A binder for this site had to reconcile two kinds of chemistry: exposed aromatic and aliphatic side chains, and neighbouring charged groups that are costly to bury without a partner. The target was the low molecular weight protein arginine phosphatase from Syntrophoarchaeum. Nothing here was made or tested, so all structures and binding outcomes are predictions.

Target sequence: MSGKMIVFVCYGNMCRSPMAEGILRSRVDGDIRVLSAGIGAVDGGAHPYAIKAMEELGIDITDHRRRPLERWMVEEASYIFALDEYVYDVLASEFNLSSRLHTLKGFAYGVDEPLGVFDPYGEGLDAFRACRDEIAELIEKAIERGLLDQAVQAHSMQKQH

Starting minibinder: MIEDLSIEEIIEEIYEKFIDYIRFIAKNSSSLKNWSPEELKPFLKRSFYYFAWQYLAKLLRKR

The predicted pose of the binder on its target:
């Protein structure tokens, strides 16, 4: 029985969220479902530079297919991680996600402020490598903060005093 | 890395990134060519605003 679902959301589901999905999936077993989506996604695959950057870590995302964030994902997710502030604001305005919605970076640093990971699209392969490395570091921090624990719903992000 | 850009140069940079993205998506999508104008308009509008926001956020990160 699956206990938890984690969804990474960026704009296109082409660059950042596929890399985040691949990194986290490589670190979890089958009890945790890891997905990604985009708020402006159109069909297609991950960006070639994302595929290349991930291959350098031994992670294969060539089967990734870009997809929009769907209502069932919103309803079932334990965590929804926006990759930047723009995506965060759109999701917050559309879905009333409150305690389940975070930016990945804000969650990793334990702050309420939405903090973004820069979109590497159009900036060359080295920008994708830097983005991959930042996302990997943020996911490691999120795991250290208990992302994978059984009771890791957003209760630790409850109202600030 | 950081240059003093005129407003016209900023708009030109945003537009070029947006057009490059749309061209890439159109080349790599099997569905987009079949979208109606009603579907295309909100997608293009949202995408342009996203790239404008992304470019301005990049400028704010320079320190």
């Amino acid at each position: 029985m699956s206990g938890k679902m984690i969804v990474f959301v960026c704009y296109g589901n082409m660059c950042r969220s596929p890399m985040a999905e691949g990194i986290l999936r490589s670190r979890v077993d089958g009890d945790i479902r890891v997905l990604s989506a985009g708020i402006g996604a159109v069909d297609g695959g991950a960006h070639p530079y994302a595929i290349k950057a991930m291959e350098e870590l031994g992670i294969d995302i060539t089967d990734h297919r870009r997809r929009p964030l769907e209502r069932w994902m919103v309803e079932e997710a334990s965590y929804i991680f926006a990759l930047d502030e723009y995506v965060y604001d759109v999701l917050a305005s559309e879905f009333n996600l409150s305690s389940r919605l975070h930016t990945l970076k804000g969650f990793a640093y334990g702050v309420d402020e939405p903090l973004g990971v820069f979109d590497p699209y159009g900036e060359g392969l080295d920008a994708f490598r830097a983005c991959r490395d930042e996302i990997a570091e943020l996911i490691e921090k999120a795991i250290e903060r208990g992302l994978l624990d059984q009771a890791v719903q957003a209760h630790s992000m409850q109202k600030q005093h | 890395m950081i240059e003093d850009l005129s407003i016209e140069e900023i708009i030109e940079e945003i537009y070029e990134k947006f057009i490059d993205y749309i061209r890439f998506i159109a080349k790599n999508s099997s569905s987009l060519k079949n979208w109606s104008p009603e579907e295309l308009k909100p997608f293009l509008k949202r995408s342009f605003y996203y790239f404008a926001w992304q470019y301005l956020a990049k400028l704010l990160r320079k320190r």

Every replacement was in the binder and was judged against the template, the best design so far.

## Design 1

This design combined p.Lys17Met and p.Tyr21Asn in helix 1. Lys17 had formed a salt bridge with target Glu123, while Tyr21 lay against target Tyr11, Met14 and Tyr121. Predicted binding was much weaker. Met17 found no lasting partner and Asn21 reached only Tyr121, so lost charge pairing and lost aromatic surface could both have contributed.

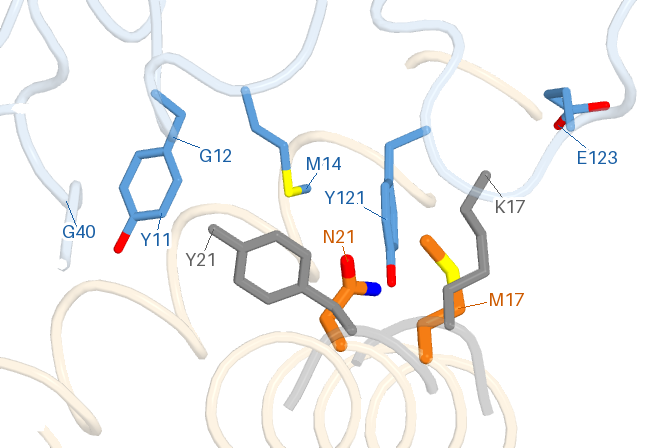
Replacements p.Tyr21Asn and p.Lys17Met near target Tyr11, Met14, Tyr121 and Glu123, with old side chains gray, new ones orange and target residues blue. Only one of the repeated predictions is pictured each time, with dashes for its possible hydrogen bonds; the text follows the consensus of the predictions, so the two can differ.

## Design 2

Here p.Tyr21Leu replaced the same ring, and p.Lys58Ser removed a lysine touching target Phe118 and Glu123. The design was far inferior by the score. It could not be placed reliably, leaving the cause unresolved.

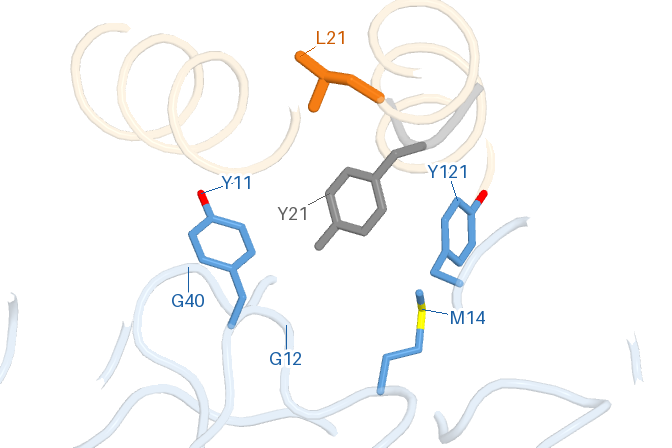
Replacement p.Tyr21Leu, overlaid on the template's pose, near target Tyr11, Met14 and Tyr121.

## Design 3

Phe24 rested on target Met14, His47 and Tyr121, and loop residue Leu32 on target Val42. With p.Phe24Tyr and p.Leu32Val, predicted binding was essentially unchanged. Both kept their partners, as suits conservative replacements, although binder Arg46 lost its salt bridge to target Glu94.

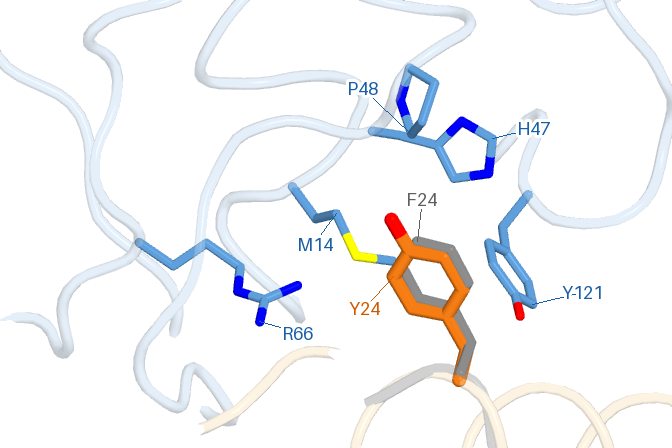
Replacement p.Phe24Tyr near target Met14, His47 and Tyr121.

## Design 4

In helix 2, p.Ser47Lys replaced a hydrogen-bonding partner of target Tyr11, and p.Trp53Phe shrank a ring covering target Asp84, Glu85 and Tyr86. The pair was predicted to destabilize the complex severely. No dependable binding mode emerged; lysine may have crowded Tyr11, or phenylalanine covered too little surface.

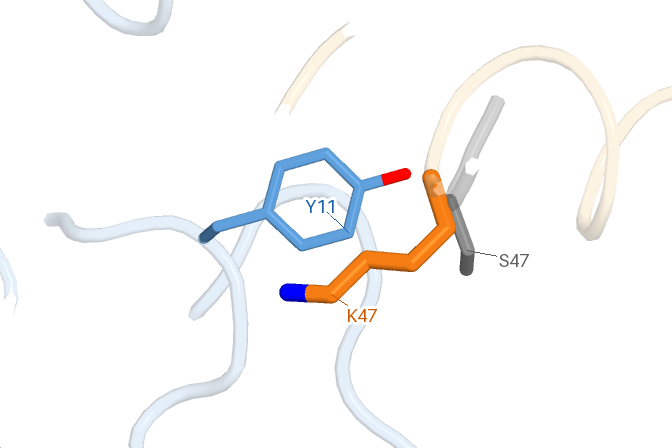
Replacement p.Ser47Lys beside target Tyr11.

## Design 5

Next came p.Phe24Arg, at the ring against target Met14, His47 and Tyr121, and p.Ser31Asn, at a serine hydrogen-bonded to target Asp43. This was expected to be a much weaker binder. Its position was uncertain, but a charge might fit poorly where an aromatic ring had packed.

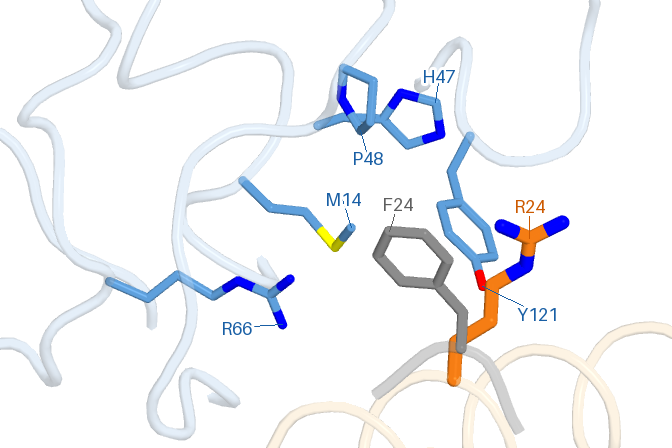
Replacement p.Phe24Arg near target Met14, His47 and Tyr121.

## Design 6

Replacements p.Lys17Glu and p.Tyr21Ser revisited the salt bridge to target Glu123 and the ring against target Tyr11, Met14 and Tyr121. Predicted binding was far weaker. Glu17 made no persistent contact, Ser21 only grazed Tyr121, and binder Asp20 lost its hydrogen bonds to that tyrosine. As in design 1, the ring may have been supporting its neighbours.

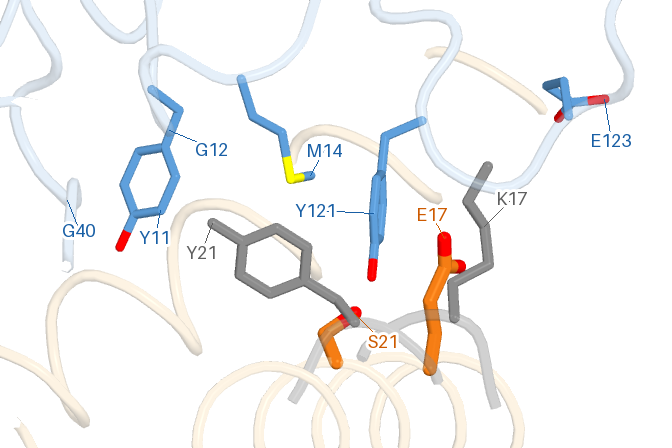
Replacements p.Tyr21Ser and p.Lys17Glu near target Tyr11, Met14, Tyr121 and Glu123.

## Design 7

This design paired p.Ser47Asp, beside target Tyr11, with p.Tyr50Arg. Tyr50 had nestled against target Tyr11 and Tyr86 and hydrogen-bonded to target Arg16 and Asp119. By the score, the result was greatly inferior. No arrangement was convincing, perhaps because two new charges were hard to accommodate among aromatic rings.

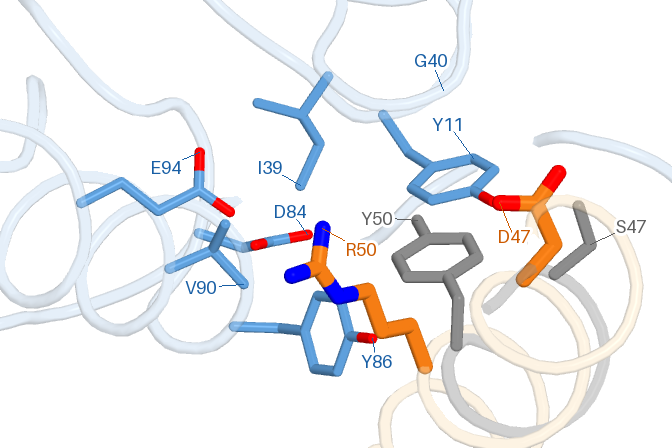
Replacements p.Tyr50Arg and p.Ser47Asp, overlaid on the template's pose, near target Tyr11, Asp84 and Tyr86.

## Design 8

Replacement p.Phe24Tyr returned, now with p.Arg46His. Phe24 had touched target Met14, His47 and Tyr121; Arg46 had contacted target Tyr11, the Ile39 backbone and Glu94. Predicted binding was stronger, and this became the template. Tyr24 kept the same partners, while His46 only brushed Tyr11 and Tyr86. The contacts did not explain the gain, though the Glu94 salt bridge appeared dispensable.

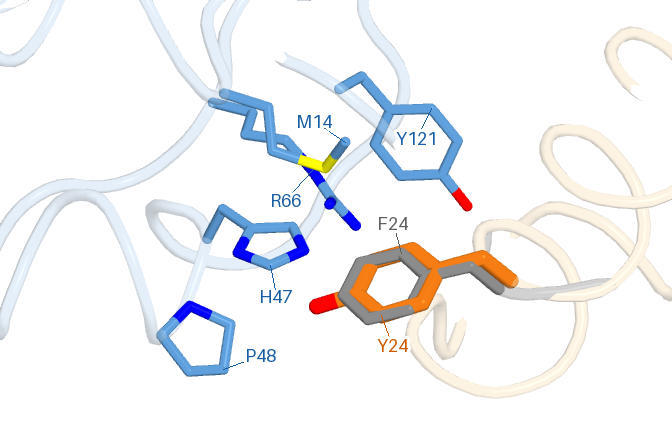
Replacement p.Phe24Tyr beside target Met14, His47 and Tyr121.

## Design 9

With p.Ser47Val and p.Trp53Pro, the design replaced the serine bonded to target Tyr11 and the ring over target Asp84, Glu85 and Tyr86. A far weaker binder was expected. Its placement was unreliable. Valine lacks a hydroxyl and proline disrupts helices, so either could have been responsible.

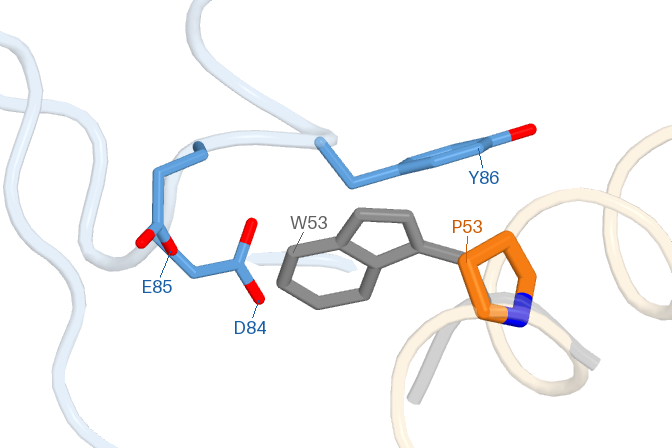
Replacement p.Trp53Pro, overlaid on the template's pose, near target Asp84, Glu85 and Tyr86.

## Design 10

Asn28 had a backbone hydrogen bond with target Arg66, and Gln54 scarcely reached target Asp119. Together, p.Asn28Thr and p.Gln54Lys were predicted to stabilize the complex, and both entered the template. Thr28 still hydrogen-bonded to Arg66. Lys54 packed against Asp119, formed a salt bridge with it, and hydrogen-bonded to the backbone of target Asp119 and Tyr121. An amine suits this cluster of oxygens, a plausible explanation, although neither replacement was tried alone.

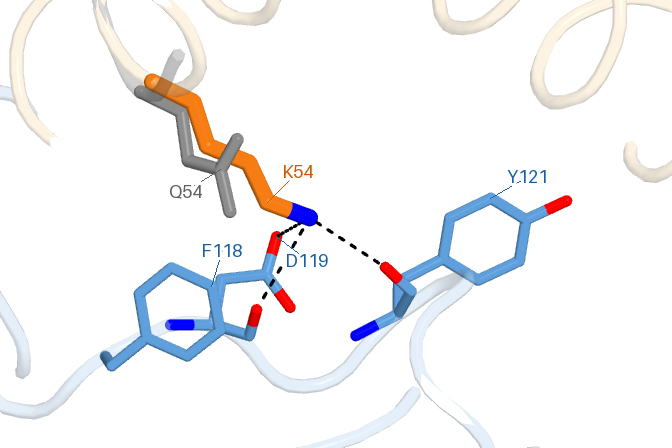
Replacement p.Gln54Lys near target Phe118, Asp119 and Tyr121.

## Design 11

In the binder's loop, p.Ser29Asn replaced a hydrogen-bonding partner of target Asp43, and p.Leu32Lys a side chain resting on target Val42. Predicted binding became much weaker. Asn29 touched Val42 instead, Lys32 held no contact, and binder Ser30 and Ser31 lost their backbone bonds to Asp43. The loop probably depended on both its polar and hydrophobic anchors.

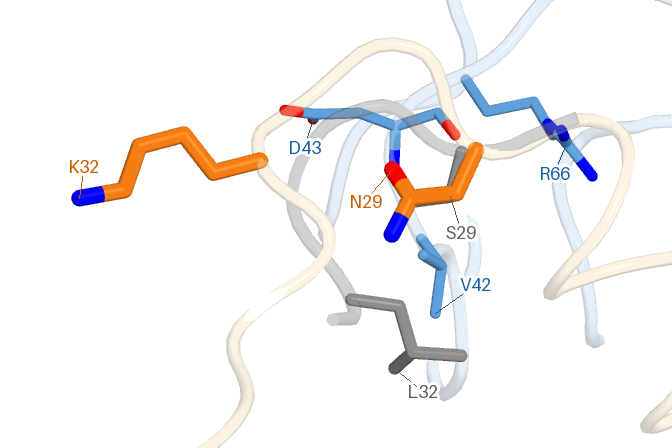
Replacements p.Ser29Asn and p.Leu32Lys near target Val42 and Asp43.

## Design 12

Replacements p.Ser47Asn and p.Tyr50Phe altered two neighbours of target Tyr11, the latter also hydrogen-bonded to target Arg16 and Asp119. The design was inferior by the score. Asn47 preserved serine's contacts and Phe50 kept the ring packing, but both hydroxyl bonds vanished, as did binder Lys54's bonds to the target backbone. That suggested the hydroxyl helped organize this polar patch.

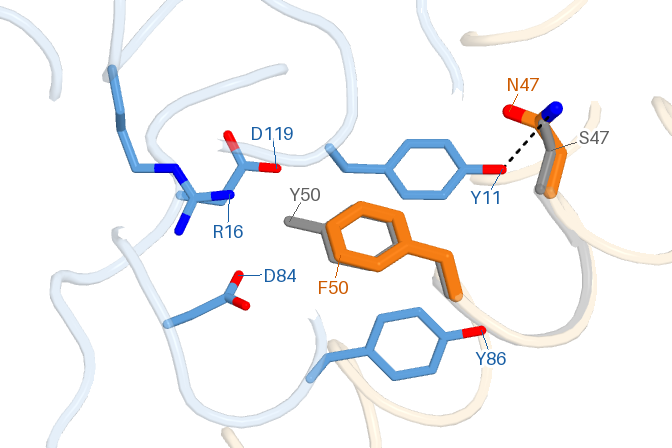
Replacements p.Tyr50Phe and p.Ser47Asn near target Tyr11, Arg16, Tyr86 and Asp119.

## Design 13

Ile25 touched target Val42, and Trp53 covered target Asp84, Glu85 and Tyr86. Introducing p.Ile25Met and p.Trp53Pro was predicted to destabilize the complex greatly. Met25 additionally reached target Met14, but Pro53 had no stable contact, the binder shifted, and its Lys54 lost target Asp119. Proline may have distorted helix 2 as well as removing the ring.

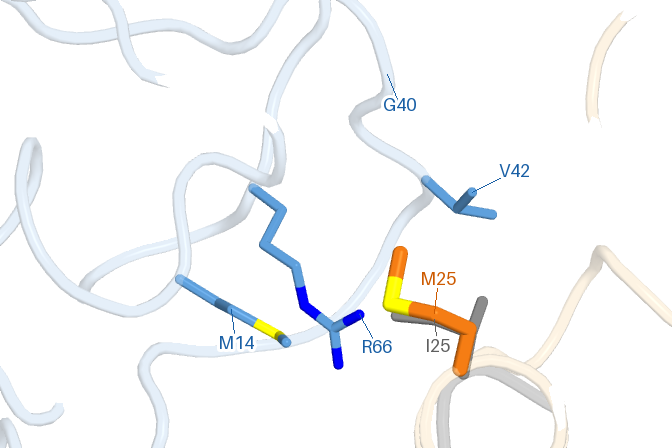
Replacement p.Ile25Met near target Met14 and Val42.

## Design 14

Here p.Thr28Ser changed the partner of target Arg66, and p.Tyr50Pro the ring between target Tyr11 and Tyr86. Binding was predicted to be far weaker. No trustworthy complex resulted, with a proline inside helix 2 the likelier cause.

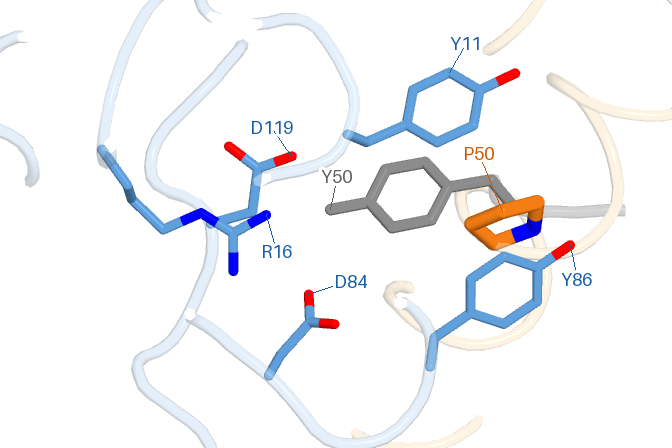
Replacement p.Tyr50Pro, overlaid on the template's pose, near target Tyr11, Arg16, Tyr86 and Asp119.

## Design 15

This design joined p.Ile25Met, beside target Val42, to p.Tyr49Lys, at a residue grazing target Tyr86. It was comparable by the score, and the template stayed. Lys49 remained peripheral. Met25 added target Met14 and Arg66, perhaps offsetting packing lost elsewhere. Its tolerance here pointed to proline as the problem in design 13.

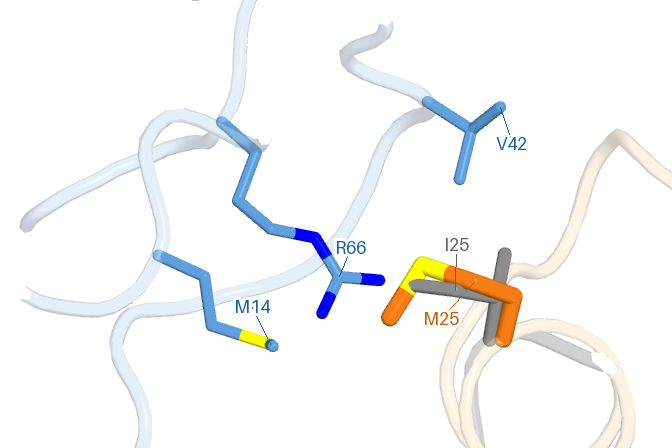
Replacement p.Ile25Met near target Met14, Val42 and Arg66.

## Design 16

Replacements p.Tyr50Asp and p.Lys54Val changed two hydrogen-bonding partners of target Asp119. The expected result was a much weaker binder. It had no well-defined position, plausibly because an acid now faced Asp119 without the compensating lysine.

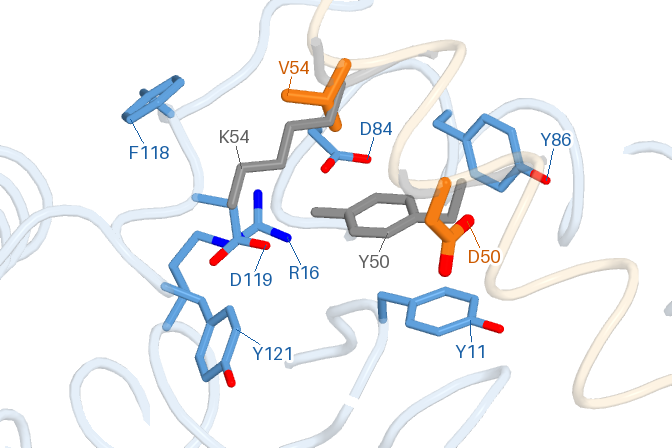
Replacements p.Tyr50Asp and p.Lys54Val, overlaid on the template's pose, near target Tyr11, Arg16, Tyr86 and Asp119.

## Design 17

In this template, Lys17 only skimmed target Gly122 and Glu123, and Arg61 target Phe118. After p.Lys17Tyr and p.Arg61Lys, predicted binding was about the same, and neither was kept. Tyr17 had no regular partner and Lys61 just reached target Glu85, suggesting both positions were peripheral.

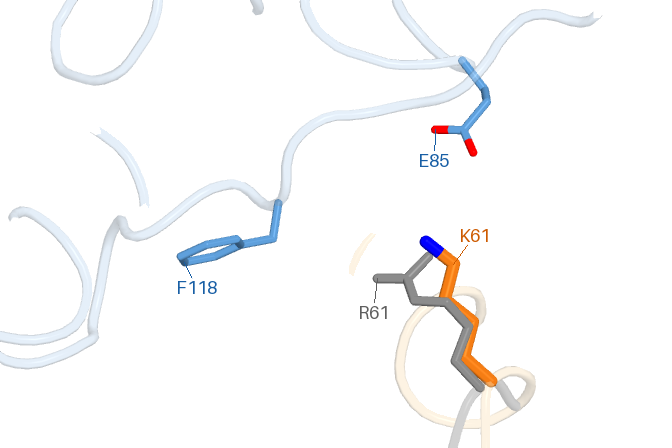
Replacement p.Arg61Lys near target Glu85 and Phe118.

## What the predictions favored

The best was design 10, carrying p.Phe24Tyr, p.Asn28Thr, p.Arg46His and p.Gln54Lys. It was superior to the start by the score, with a confidently modelled interface.

Its sequence: MIEDLSIEEIIEEIYEKFIDYIRYIAKTSSSLKNWSPEELKPFLKHSFYYFAWKYLAKLLRKR

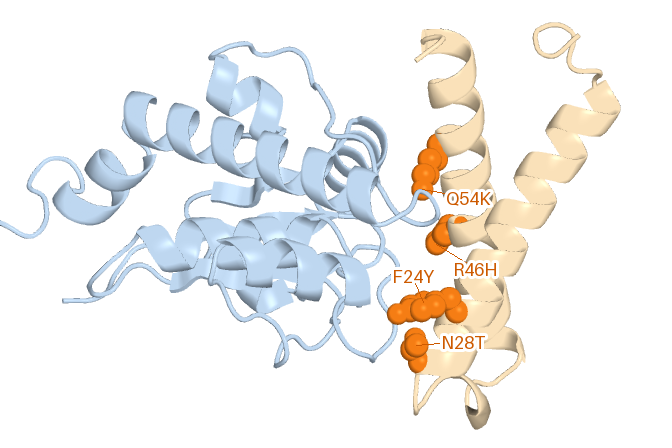
The final complex, with the target pale blue, the binder pale orange and the replaced side chains as orange spheres.

Since replacements came in pairs, single-position preferences were inferences. The predictions favored aromatic rings at binder positions 21 and 24, against target Met14 and Tyr121, and tryptophan at 53, over target Asp84 to Tyr86. They favored a small, neutral hydrogen-bonding residue at 47 for target Tyr11, tyrosine at 50 to bridge target Arg16 and Asp119, and lysine at 54 for that aspartate. In the loop, they favored serines at 29 to 31 for target Asp43 and a hydrophobic residue at 32 for target Val42.

Binder positions 17, 49 and 61 appeared more permissive. The changes to avoid, by these predictions, were proline in helix 2, loss of the ring at 21, and charges at 24, 32, 47 or 50.